The target was the lichenan-specific phosphotransferase enzyme IIB component from Bacillota.

Target sequence: MKNIMLMCNAGMSTSVLVRKMERVVEERNLELTIWAISETDFEKNWRKADAILLGPQVNYMKDKVIETVGDNVSVAVIDIVDYGRMNGEKVLDLAISLL

Starting nanobody binder, numbered sequentially along the chain: QVQLVESGGGLVQAGGSLRLSCAASGRTFRTIWMGWFRQAPGKEREIVGAIFDENGRPYYADSVRGRVTISRDYAQNTVYLQMNSLKPEDTAVYYCAAAFLVKLGGTDDFGPKLYWGQGTQVTVSS

Structure prediction before any mutation:
Amino acid sequence: MKNIMLMCNAGMSTSVLVRKMERVVEERNLELTIWAISETDFEKNWRKADAILLGPQVNYMKDKVIETVGDNVSVAVIDIVDYGRMNGEKVLDLAISLL
Amino acid sequence: QVQLVESGGGLVQAGGSLRLSCAASGRTFRTIWMGWFRQAPGKEREIVGAIFDENGRPYYADSVRGRVTISRDYAQNTVYLQMNSLKPEDTAVYYCAAAFLVKLGGTDDFGPKLYWGQGTQVTVSS
């Protein structure tokens, strides 16, 4: 079971995106979990992730996140158009490409 | 149901400044982000920058960092792009874009929708 960690602000937008991604996980019968986490909880939880996605609203943290996790976990920023459309399939495909 | 109306484009000399504005009208539930993209002839549309309502933070493309400022007027549901130190390579059609959660027709649910303006030409002469 692989854990995809999504770092963005907790809120309705994040909840919608996660729900759409989980729908794709279920449709494809994948062994993945998707966990949303706030930037304030990142330091104590990143080791649980097999891949980290950053919402574009926290793009300013990308360099710090990469410095923190090093080579242990791959990190990518969600495309702002995909985030705005809440394109669960494209965002999930990005996450899988990091595994 | 949502419309984006841009203004402020035009011809400007290199080194000059220009301010674009974009007002959103229509019914939305929540704004995810408002921002600006551009498309130069023969190139793909690219992000210039956006501002996210949930944390108020701007995002800027590296190619314009330090030269542009995005700001929001929440009362007027408007986003502005202030561009300074303009270069000929900034010449493009600039598109307002916004992502909203909007009411889905025939339901009480809300879903995401991405809207685009018609674009405004910015031309920077050398």
């Amino acid at each position: 079971m692989k854990n995809i960690m999504l770092m963005c602000n907790a809120g309705m937008s994040t909840s919608v995106l996660v729900r759409k991604m989980e729908r794709v996980v279920e449709e494809r019968n994948l062994e993945l979990t998707i966990w949303a986490i706030s930037e304030t909880d990142f330091e104590k939880n990143w080791r649980k992730a097999d891949a980290i996605l950053l919402g574009p609203q926290v793009n300013y943290m990308k360099d710090k996140v990469i410095e923190t996790v090093g080579d242990n976990v791959s990190v990518a920023v969600i495309d702002i158009v995909d985030y705005g459309r809440m394109n669960g399939e494209k965002v999930l495909d990005l996450a899988i490409s990091l595994l | 149901q949502v419309q984006l109306v841009e203004s402020g484009g035009g011809l400007v000399q290199a080194g000059g400044s220009l301010r674009l504005s974009c007002a959103a009208s229509g019914r939305t539930f929540r704004t995810i982000w408002m921002g600006w993209f551009r498309q130069a002839p023969g190139k793909e549309r690219e992000i210039v920058g956006a501002i996210f309502d949930e944390n108020g933070r701007p995002y800027y493309a590296d190619s314009v960092r330090g030269r542009v400022t995005i700001s929001r007027d929440y009362a007027q549901n408007t986003v502005y792009l202030q561009m300074n130190s303009l270069k000929p390579e900034d010449t493009a059609v600039y598109y307002c874009a916004a992502a909203f959660l909007v009411k889905l027709g025939g339901t009480d649910d809300f879903g995401p929708k991405l809207y685009w303006g018609q674009g405004t030409q910015v031309t920077v002469s050398s």

All structures and binding outcomes described here were computed rather than measured.

## Step 1: Trp33 and Ala50

The binder's Trp33 was mutated to Phe and Ala50 to Asn. Trp33 had touched target Ile80 and Gly84 and hydrogen-bonded to the Ile80 backbone, while Ala50 grazed Ile80. For this variant, predicted binding deteriorated sharply against the starting design, which remained the current lead.

Both new residues met Ile80, but the hydrogen bond disappeared, as did contacts with target Met12, Tyr83 and Gly84. A polar amide may have suited Ile80 poorly, although neither mutation was tested alone.

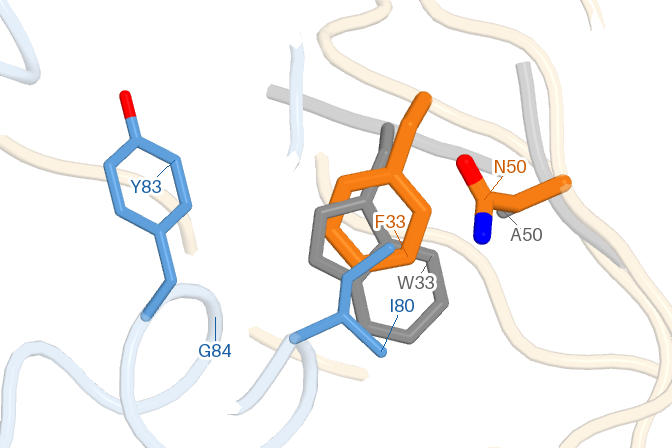
Trp33 to Phe and Ala50 to Asn near target Ile80, Tyr83 and Gly84, with old side chains gray, new ones orange and target residues blue. In every panel, a dashed line is a polar contact in that particular model; only those that persist from model to model count as bonds in the text.

## Step 2: Lys103

Binder Lys103, which had no lasting target contact, was mutated to Pro. Put simply, the modelled binder stuck about as well as before. Proline also made no steady contact, which probably explained the indifference, and it was not retained.

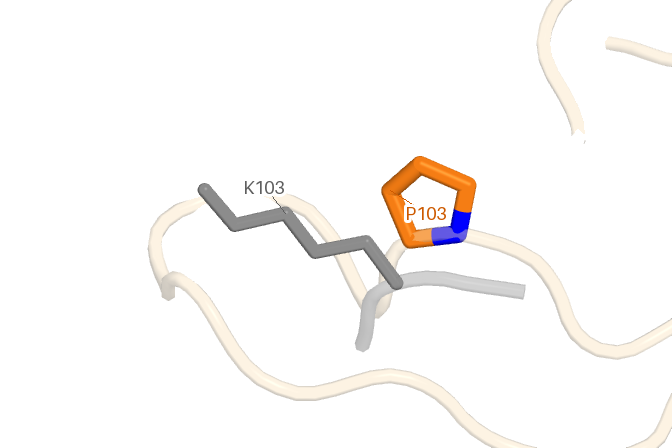
Lys103 to Pro, with no target residue close enough to draw.

## Step 3: Trp33 and Val102

Trp33 to Phe was paired with Val102 to Tyr. The tryptophan had lain against target Ile80 and Gly84, whereas the valine had no stable partner. In silico, the pair raised affinity, and this design became the current lead.

Phe33 kept only the packing against Ile80, Tyr102 made no steady contact, and binder Arg30 reached target Met12. These contacts did not readily explain the gain, but the result cast suspicion on Asn50 in step 1.

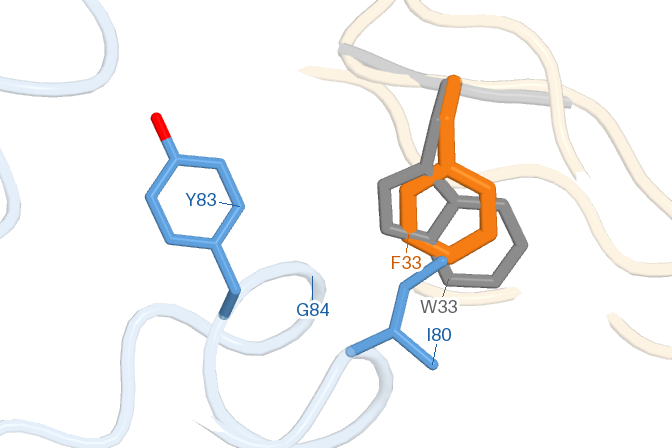
Trp33 to Phe beside target Ile80, Tyr83 and Gly84.

## Step 4: Ile32 and Phe52

Ile32 to Leu altered a residue touching target Tyr83 and Met86, and Phe52 to Ile one covering Pro56, Gln57, Ile80 and Tyr83. The resulting binder was predicted to engage the target far less tightly than the current lead.

No reliable bound arrangement emerged. Both sites stayed hydrophobic, suggesting that shape mattered at one or both.

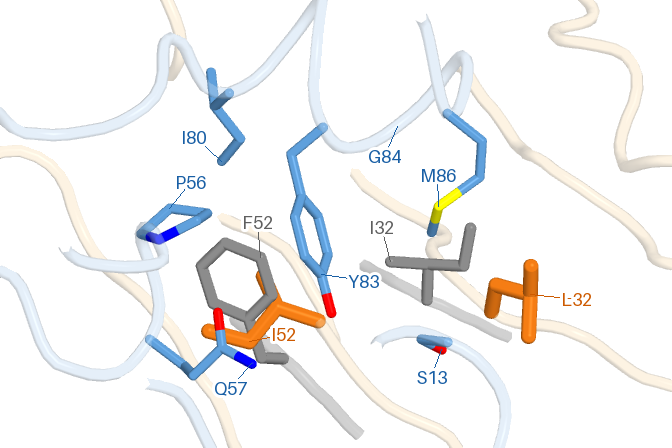
Phe52 to Ile and Ile32 to Leu near target Pro56, Ile80, Tyr83 and Met86.

## Step 5: Arg57 and Tyr59

Binder Arg57, packed and hydrogen-bonded to target Tyr60, was mutated to Tyr. Binder Tyr59, resting on target Asn59 and Ile80, was mutated to His. The computed verdict was an impaired binder.

Tyr57 still touched Tyr60 but made no hydrogen bond, while His59 gained one to Asn59 and lost Ile80. The new bond apparently did not repay the losses.

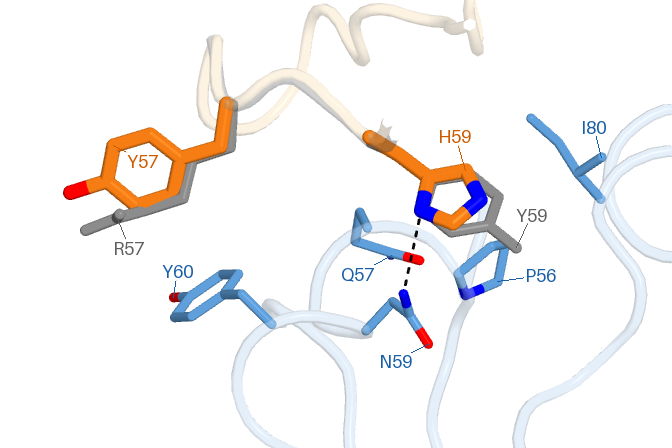
Tyr59 to His and Arg57 to Tyr near target Asn59, Tyr60 and Ile80.

## Step 6: Leu101 and Leu114

Leu101 to Pro was combined with Leu114 to Met. The first leucine had touched target Met12 and Ser13, the second Arg85. For this variant, modelled binding fell steeply.

Met114 spread across target Val81, Gly84 and Arg85, but Pro101 held no contact. Binder Arg30 and Asn55 also left target Met12 and Asn9, respectively. Proline may have both removed useful packing and distorted the CDR3 loop.

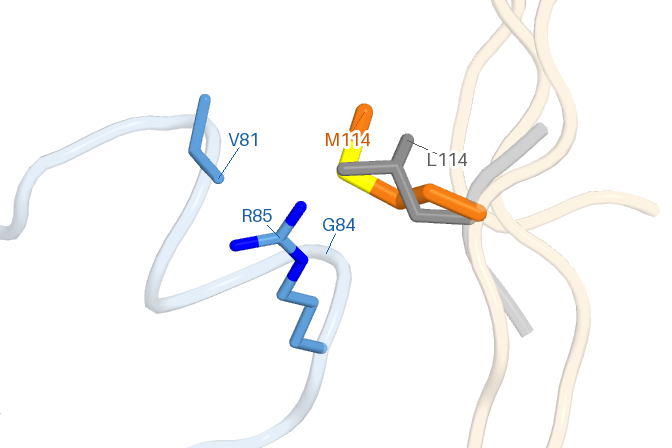
Leu114 to Met beside target Val81, Gly84 and Arg85.

## Step 7: Phe110 and Leu114

Binder Phe110, lying on target Met12 and Val16, was mutated to Leu, and Leu114, against target Arg85, to Glu. Put simply, the pair was predicted to loosen the binder's hold.

Leu110 kept both partners and Glu114 formed a salt bridge with Arg85, while binder Pro112 left target Lys20. The bridge may not have offset the cost of desolvating a carboxylate, or the smaller Leu110 may have packed less well.

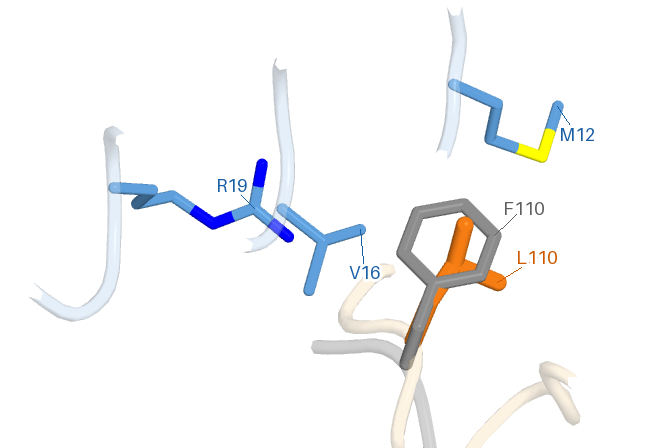
Phe110 to Leu near target Met12, Val16 and Arg19.

## Step 8: Arg57 and Asp109

Arg57 to Leu replaced a hydrogen-bonding partner of target Tyr60, and Asp109 to Asn a residue without steady contacts. In silico, affinity hardly changed, and the current lead stood.

Leu57 packed against Tyr60 and Asn109 remained free, suggesting that nonpolar contact with the ring could suffice.

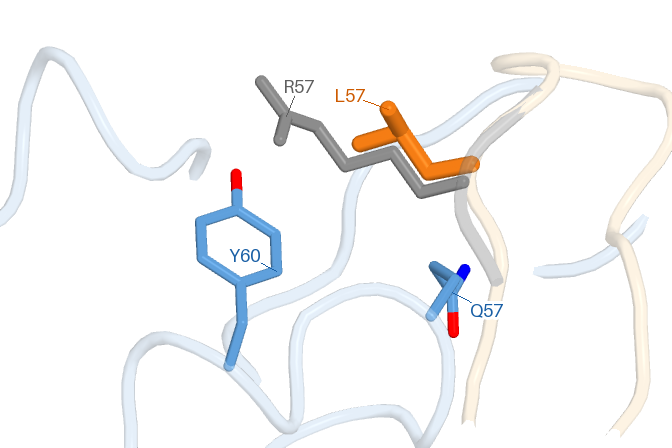
Arg57 to Leu beside target Gln57 and Tyr60.

## Step 9: Phe52 and Ala99

Binder Phe52, seated on target Pro56, Gln57, Ile80 and Tyr83, was mutated to His, and Ala99, against target Gly84, to Thr. The binder bearing both was expected to engage much less tightly than the current lead.

It could not be placed on the target with confidence. Histidine may have been too polar for its site, or threonine too bulky beside Gly84.

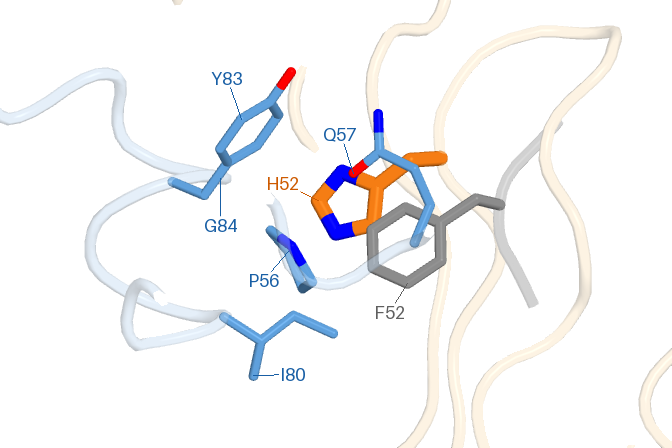
Phe52 to His near target Pro56, Gln57, Ile80 and Tyr83.

## Step 10: Asn55 and Tyr59

Binder Asn55 and Tyr59 were each mutated to Ser. Asn55 had touched target Asn9 and hydrogen-bonded to the Gln57 backbone, and Tyr59 had met target Asn59 and Ile80. The prediction was a weaker binder.

Both serines merely brushed the target, probably being too short to span the gap.

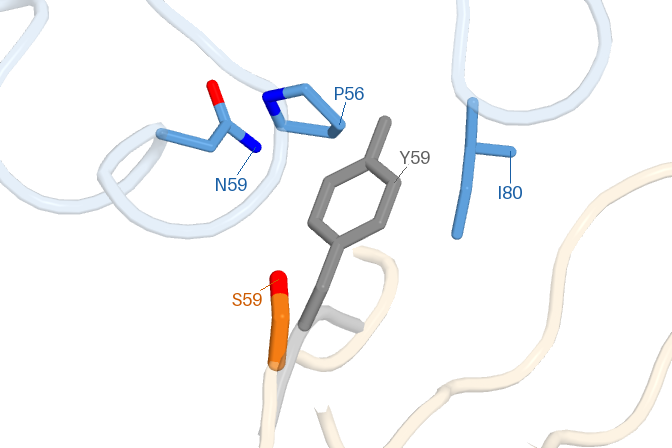
Tyr59 to Ser near target Pro56, Asn59 and Ile80.

## Step 11: Phe52

Phe52 to Ser, made alone, removed the ring from target Pro56, Gln57, Ile80 and Tyr83. For this variant, computed binding deteriorated.

Of those partners, Ser52 retained only Gln57. Together with steps 4 and 9, this suggested that the patch preferred a large, nonpolar aromatic ring.

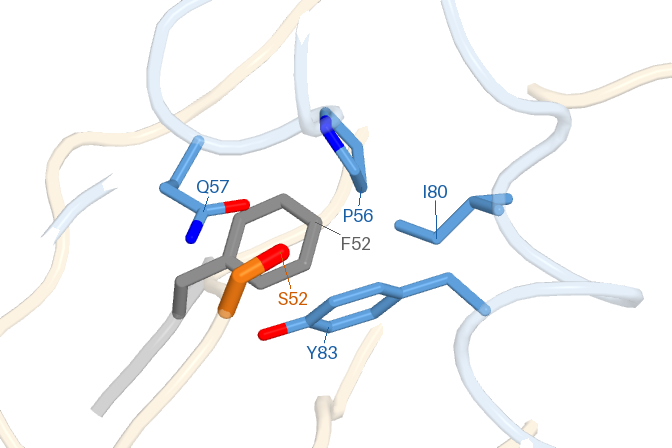
Phe52 to Ser beside target Pro56, Gln57, Ile80 and Tyr83.

## Step 12: Asp109 and Pro112

Asp109 to Asn was combined with Pro112 to Asp. Only the proline had steady contacts, with target Lys20, Arg85 and Met86. Put simply, the modelled binder stuck less tightly.

Asp112 formed a salt bridge with Lys20 and still touched the other two, while Asn109 stayed free. Since Asn109 had been tolerated in step 8, the likelier cause was Asp112, perhaps through partial burial of its charge.

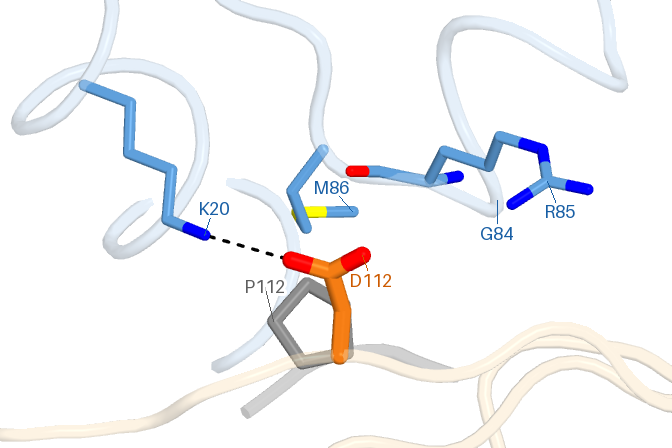
Pro112 to Asp near target Lys20, Arg85 and Met86.

## Step 13: Arg30

Binder Arg30, which leaned on target Met12, was mutated to Tyr. In silico, affinity rose, and the variant became the current lead.

Tyr30 packed against Met12 and hydrogen-bonded to its backbone, although binder Phe52 lost target Tyr83. Aromatic rings pair well with methionine, a plausible source of the gain.

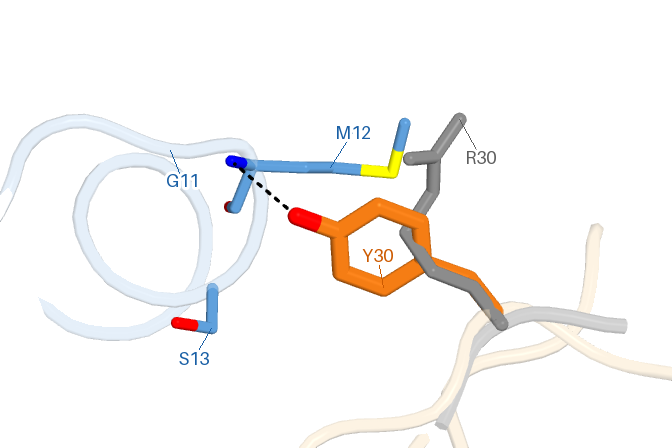
Arg30 to Tyr beside target Gly11, Met12 and Ser13.

## Step 14: Thr28 and Phe110

Thr28 to Ser changed a residue without lasting contacts, and Phe110 to Tyr one touching target Met12 and Val16. This binder was predicted to engage about as tightly as the current lead, which was kept.

Ser28 stayed free, Tyr110 touched only Met12, and binder Tyr30 lost its hydrogen bond. That bond therefore seemed to contribute little.

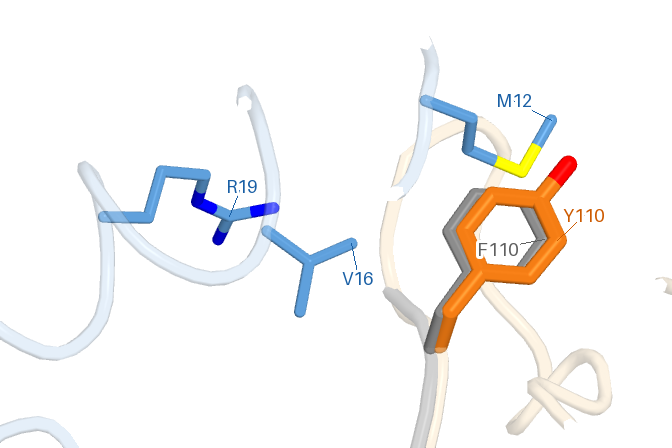
Phe110 to Tyr near target Met12, Val16 and Arg19.

## Step 15: Asp108 and Pro112

Binder Asp108, whose backbone hydrogen-bonded to target Arg19, was mutated to Glu, and Pro112, against target Lys20, Arg85 and Met86, to Gln. The computed verdict was a roughly equivalent binder, and neither mutation was kept.

Glu108 lost Arg19, whereas Gln112 hydrogen-bonded to Lys20 and the Arg85 backbone while packing against Arg85 and Met86. Gains and losses may have cancelled.

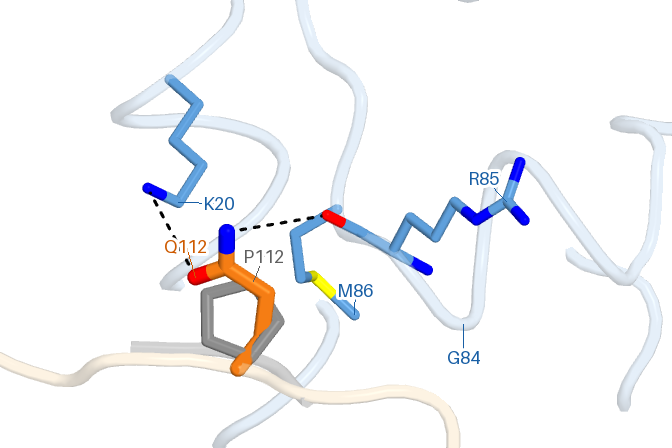
Pro112 to Gln beside target Lys20, Arg85 and Met86.

## Step 16: Phe110 and Leu114

Phe110 to Tyr was paired with Leu114 to Arg. The phenylalanine had covered target Met12 and Val16, and the leucine Arg85. For this variant, predicted binding declined.

Tyr110 kept both partners, but Arg114 brought its positive charge close to Arg85, and binder Phe37 left target Ile80. With Tyr110 tolerated in step 14, charge repulsion was the likelier explanation.

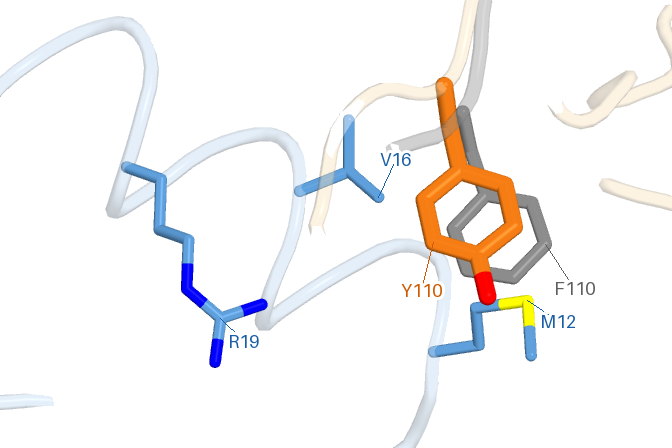
Phe110 to Tyr alongside target Met12, Val16 and Arg19.

## Step 17: Phe29 and Lys103

Binder Phe29 was mutated to Gly and Lys103 to Pro. Neither had steady target contacts in the current lead. Put simply, the pair made the modelled binder stick more tightly, and both were carried forward.

Neither new residue held a contact, and binder Tyr30 lost its hydrogen bond, so the contacts did not explain the gain. Loop conformation may have changed. Pro103 alone had been neutral in step 2, hinting at Gly29 or the combination.

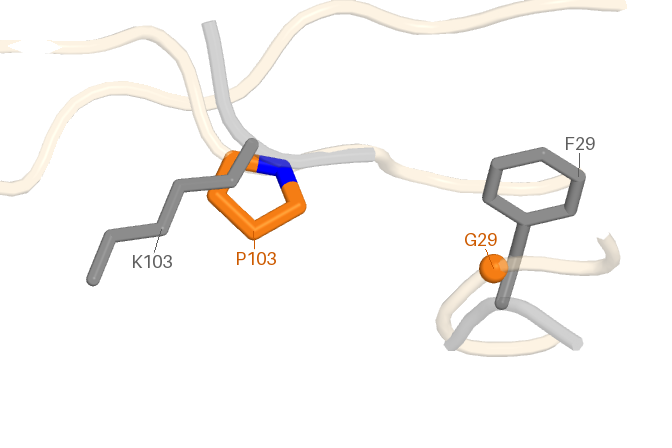
Phe29 to Gly and Lys103 to Pro, with no target residue close enough to draw.

## Step 18: Asp108 and Phe110

Binder Asp108, now only grazing target Arg19, was mutated to Ser, and Phe110, on target Met12 and Val16, to Tyr. The binder bearing both was expected to engage about as tightly as the current lead, which stood.

The Ser108 backbone hydrogen-bonded to Arg19, and Tyr110 preserved the ring's contacts. The extra hydroxyl again appeared tolerable.

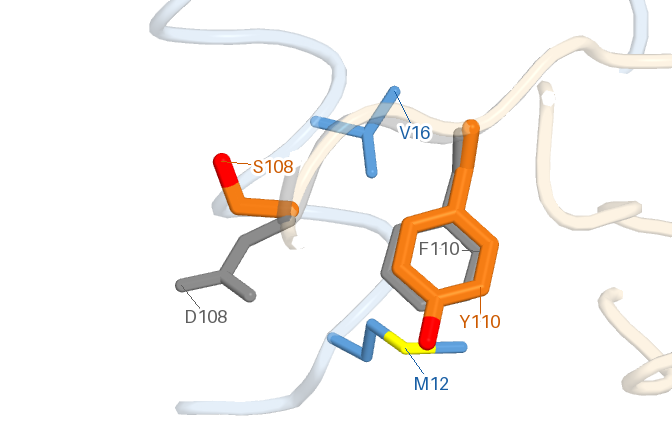
Phe110 to Tyr and Asp108 to Ser, with target Met12 and Val16.

## Step 19: Asn55 and Ala99

Asn55 to Phe was combined with Ala99 to Arg. The asparagine had touched target Asn9 and hydrogen-bonded to the Gln57 backbone, and the alanine had sat against Gly84. The prediction was a severely impaired binder.

No dependable complex was obtained. Either enlarged side chain could have crowded the interface, and phenylalanine could not supply the amide's hydrogen bond.

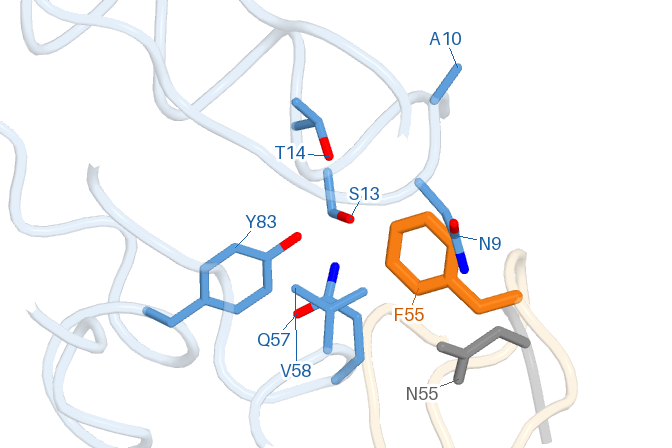
Asn55 to Phe near target Asn9, Ser13, Gln57 and Tyr83.

## The resulting design

The best design came from step 17 and was predicted to bind far better than the start. It carried Phe29 to Gly, Arg30 to Tyr, Trp33 to Phe, Val102 to Tyr and Lys103 to Pro.

Final sequence: QVQLVESGGGLVQAGGSLRLSCAASGRTGYTIFMGWFRQAPGKEREIVGAIFDENGRPYYADSVRGRVTISRDYAQNTVYLQMNSLKPEDTAVYYCAAAFLYPLGGTDDFGPKLYWGQGTQVTVSS

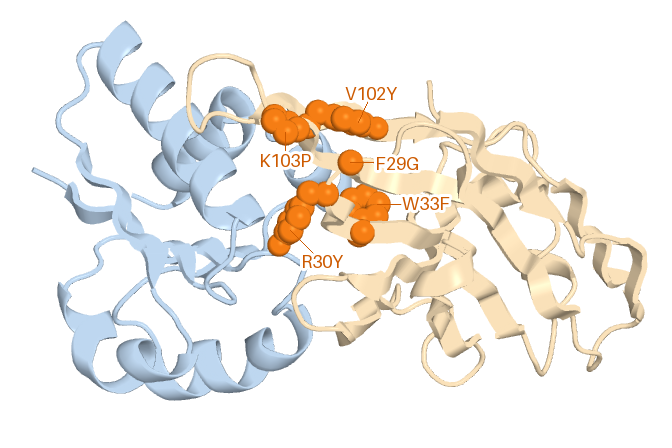
The final complex, with the target pale blue, the binder pale orange and side chains that differ from the start as orange spheres.

## What the target favored

The predictions favored nonpolar coverage of two target regions. Around Ile80 and its helix lay binder Ile32, Phe33, Phe37, Ile47 and Phe52, the last best left as phenylalanine. Around Met12 lay binder Tyr30, Leu101 and Phe110, with tyrosine preferred to arginine at 30 and either Phe or Tyr accepted at 110.

Polar contacts completed the confidently modelled interface. Binder Glu54 hydrogen-bonded to target Met12 and Ser13, Asn55 bonded to the target's Gln57 backbone, and Asp109 formed salt bridges with target Arg19 and Arg23.

Paired mutations suggested, less firmly, keeping the binder's small Ala50 and Ala99, its Tyr59 and Leu114, and a neutral residue at 112. The predictions went against variants with proline at 101, bulk at 55 and 99, or charge at 112 or 114, even where that charge made a salt bridge.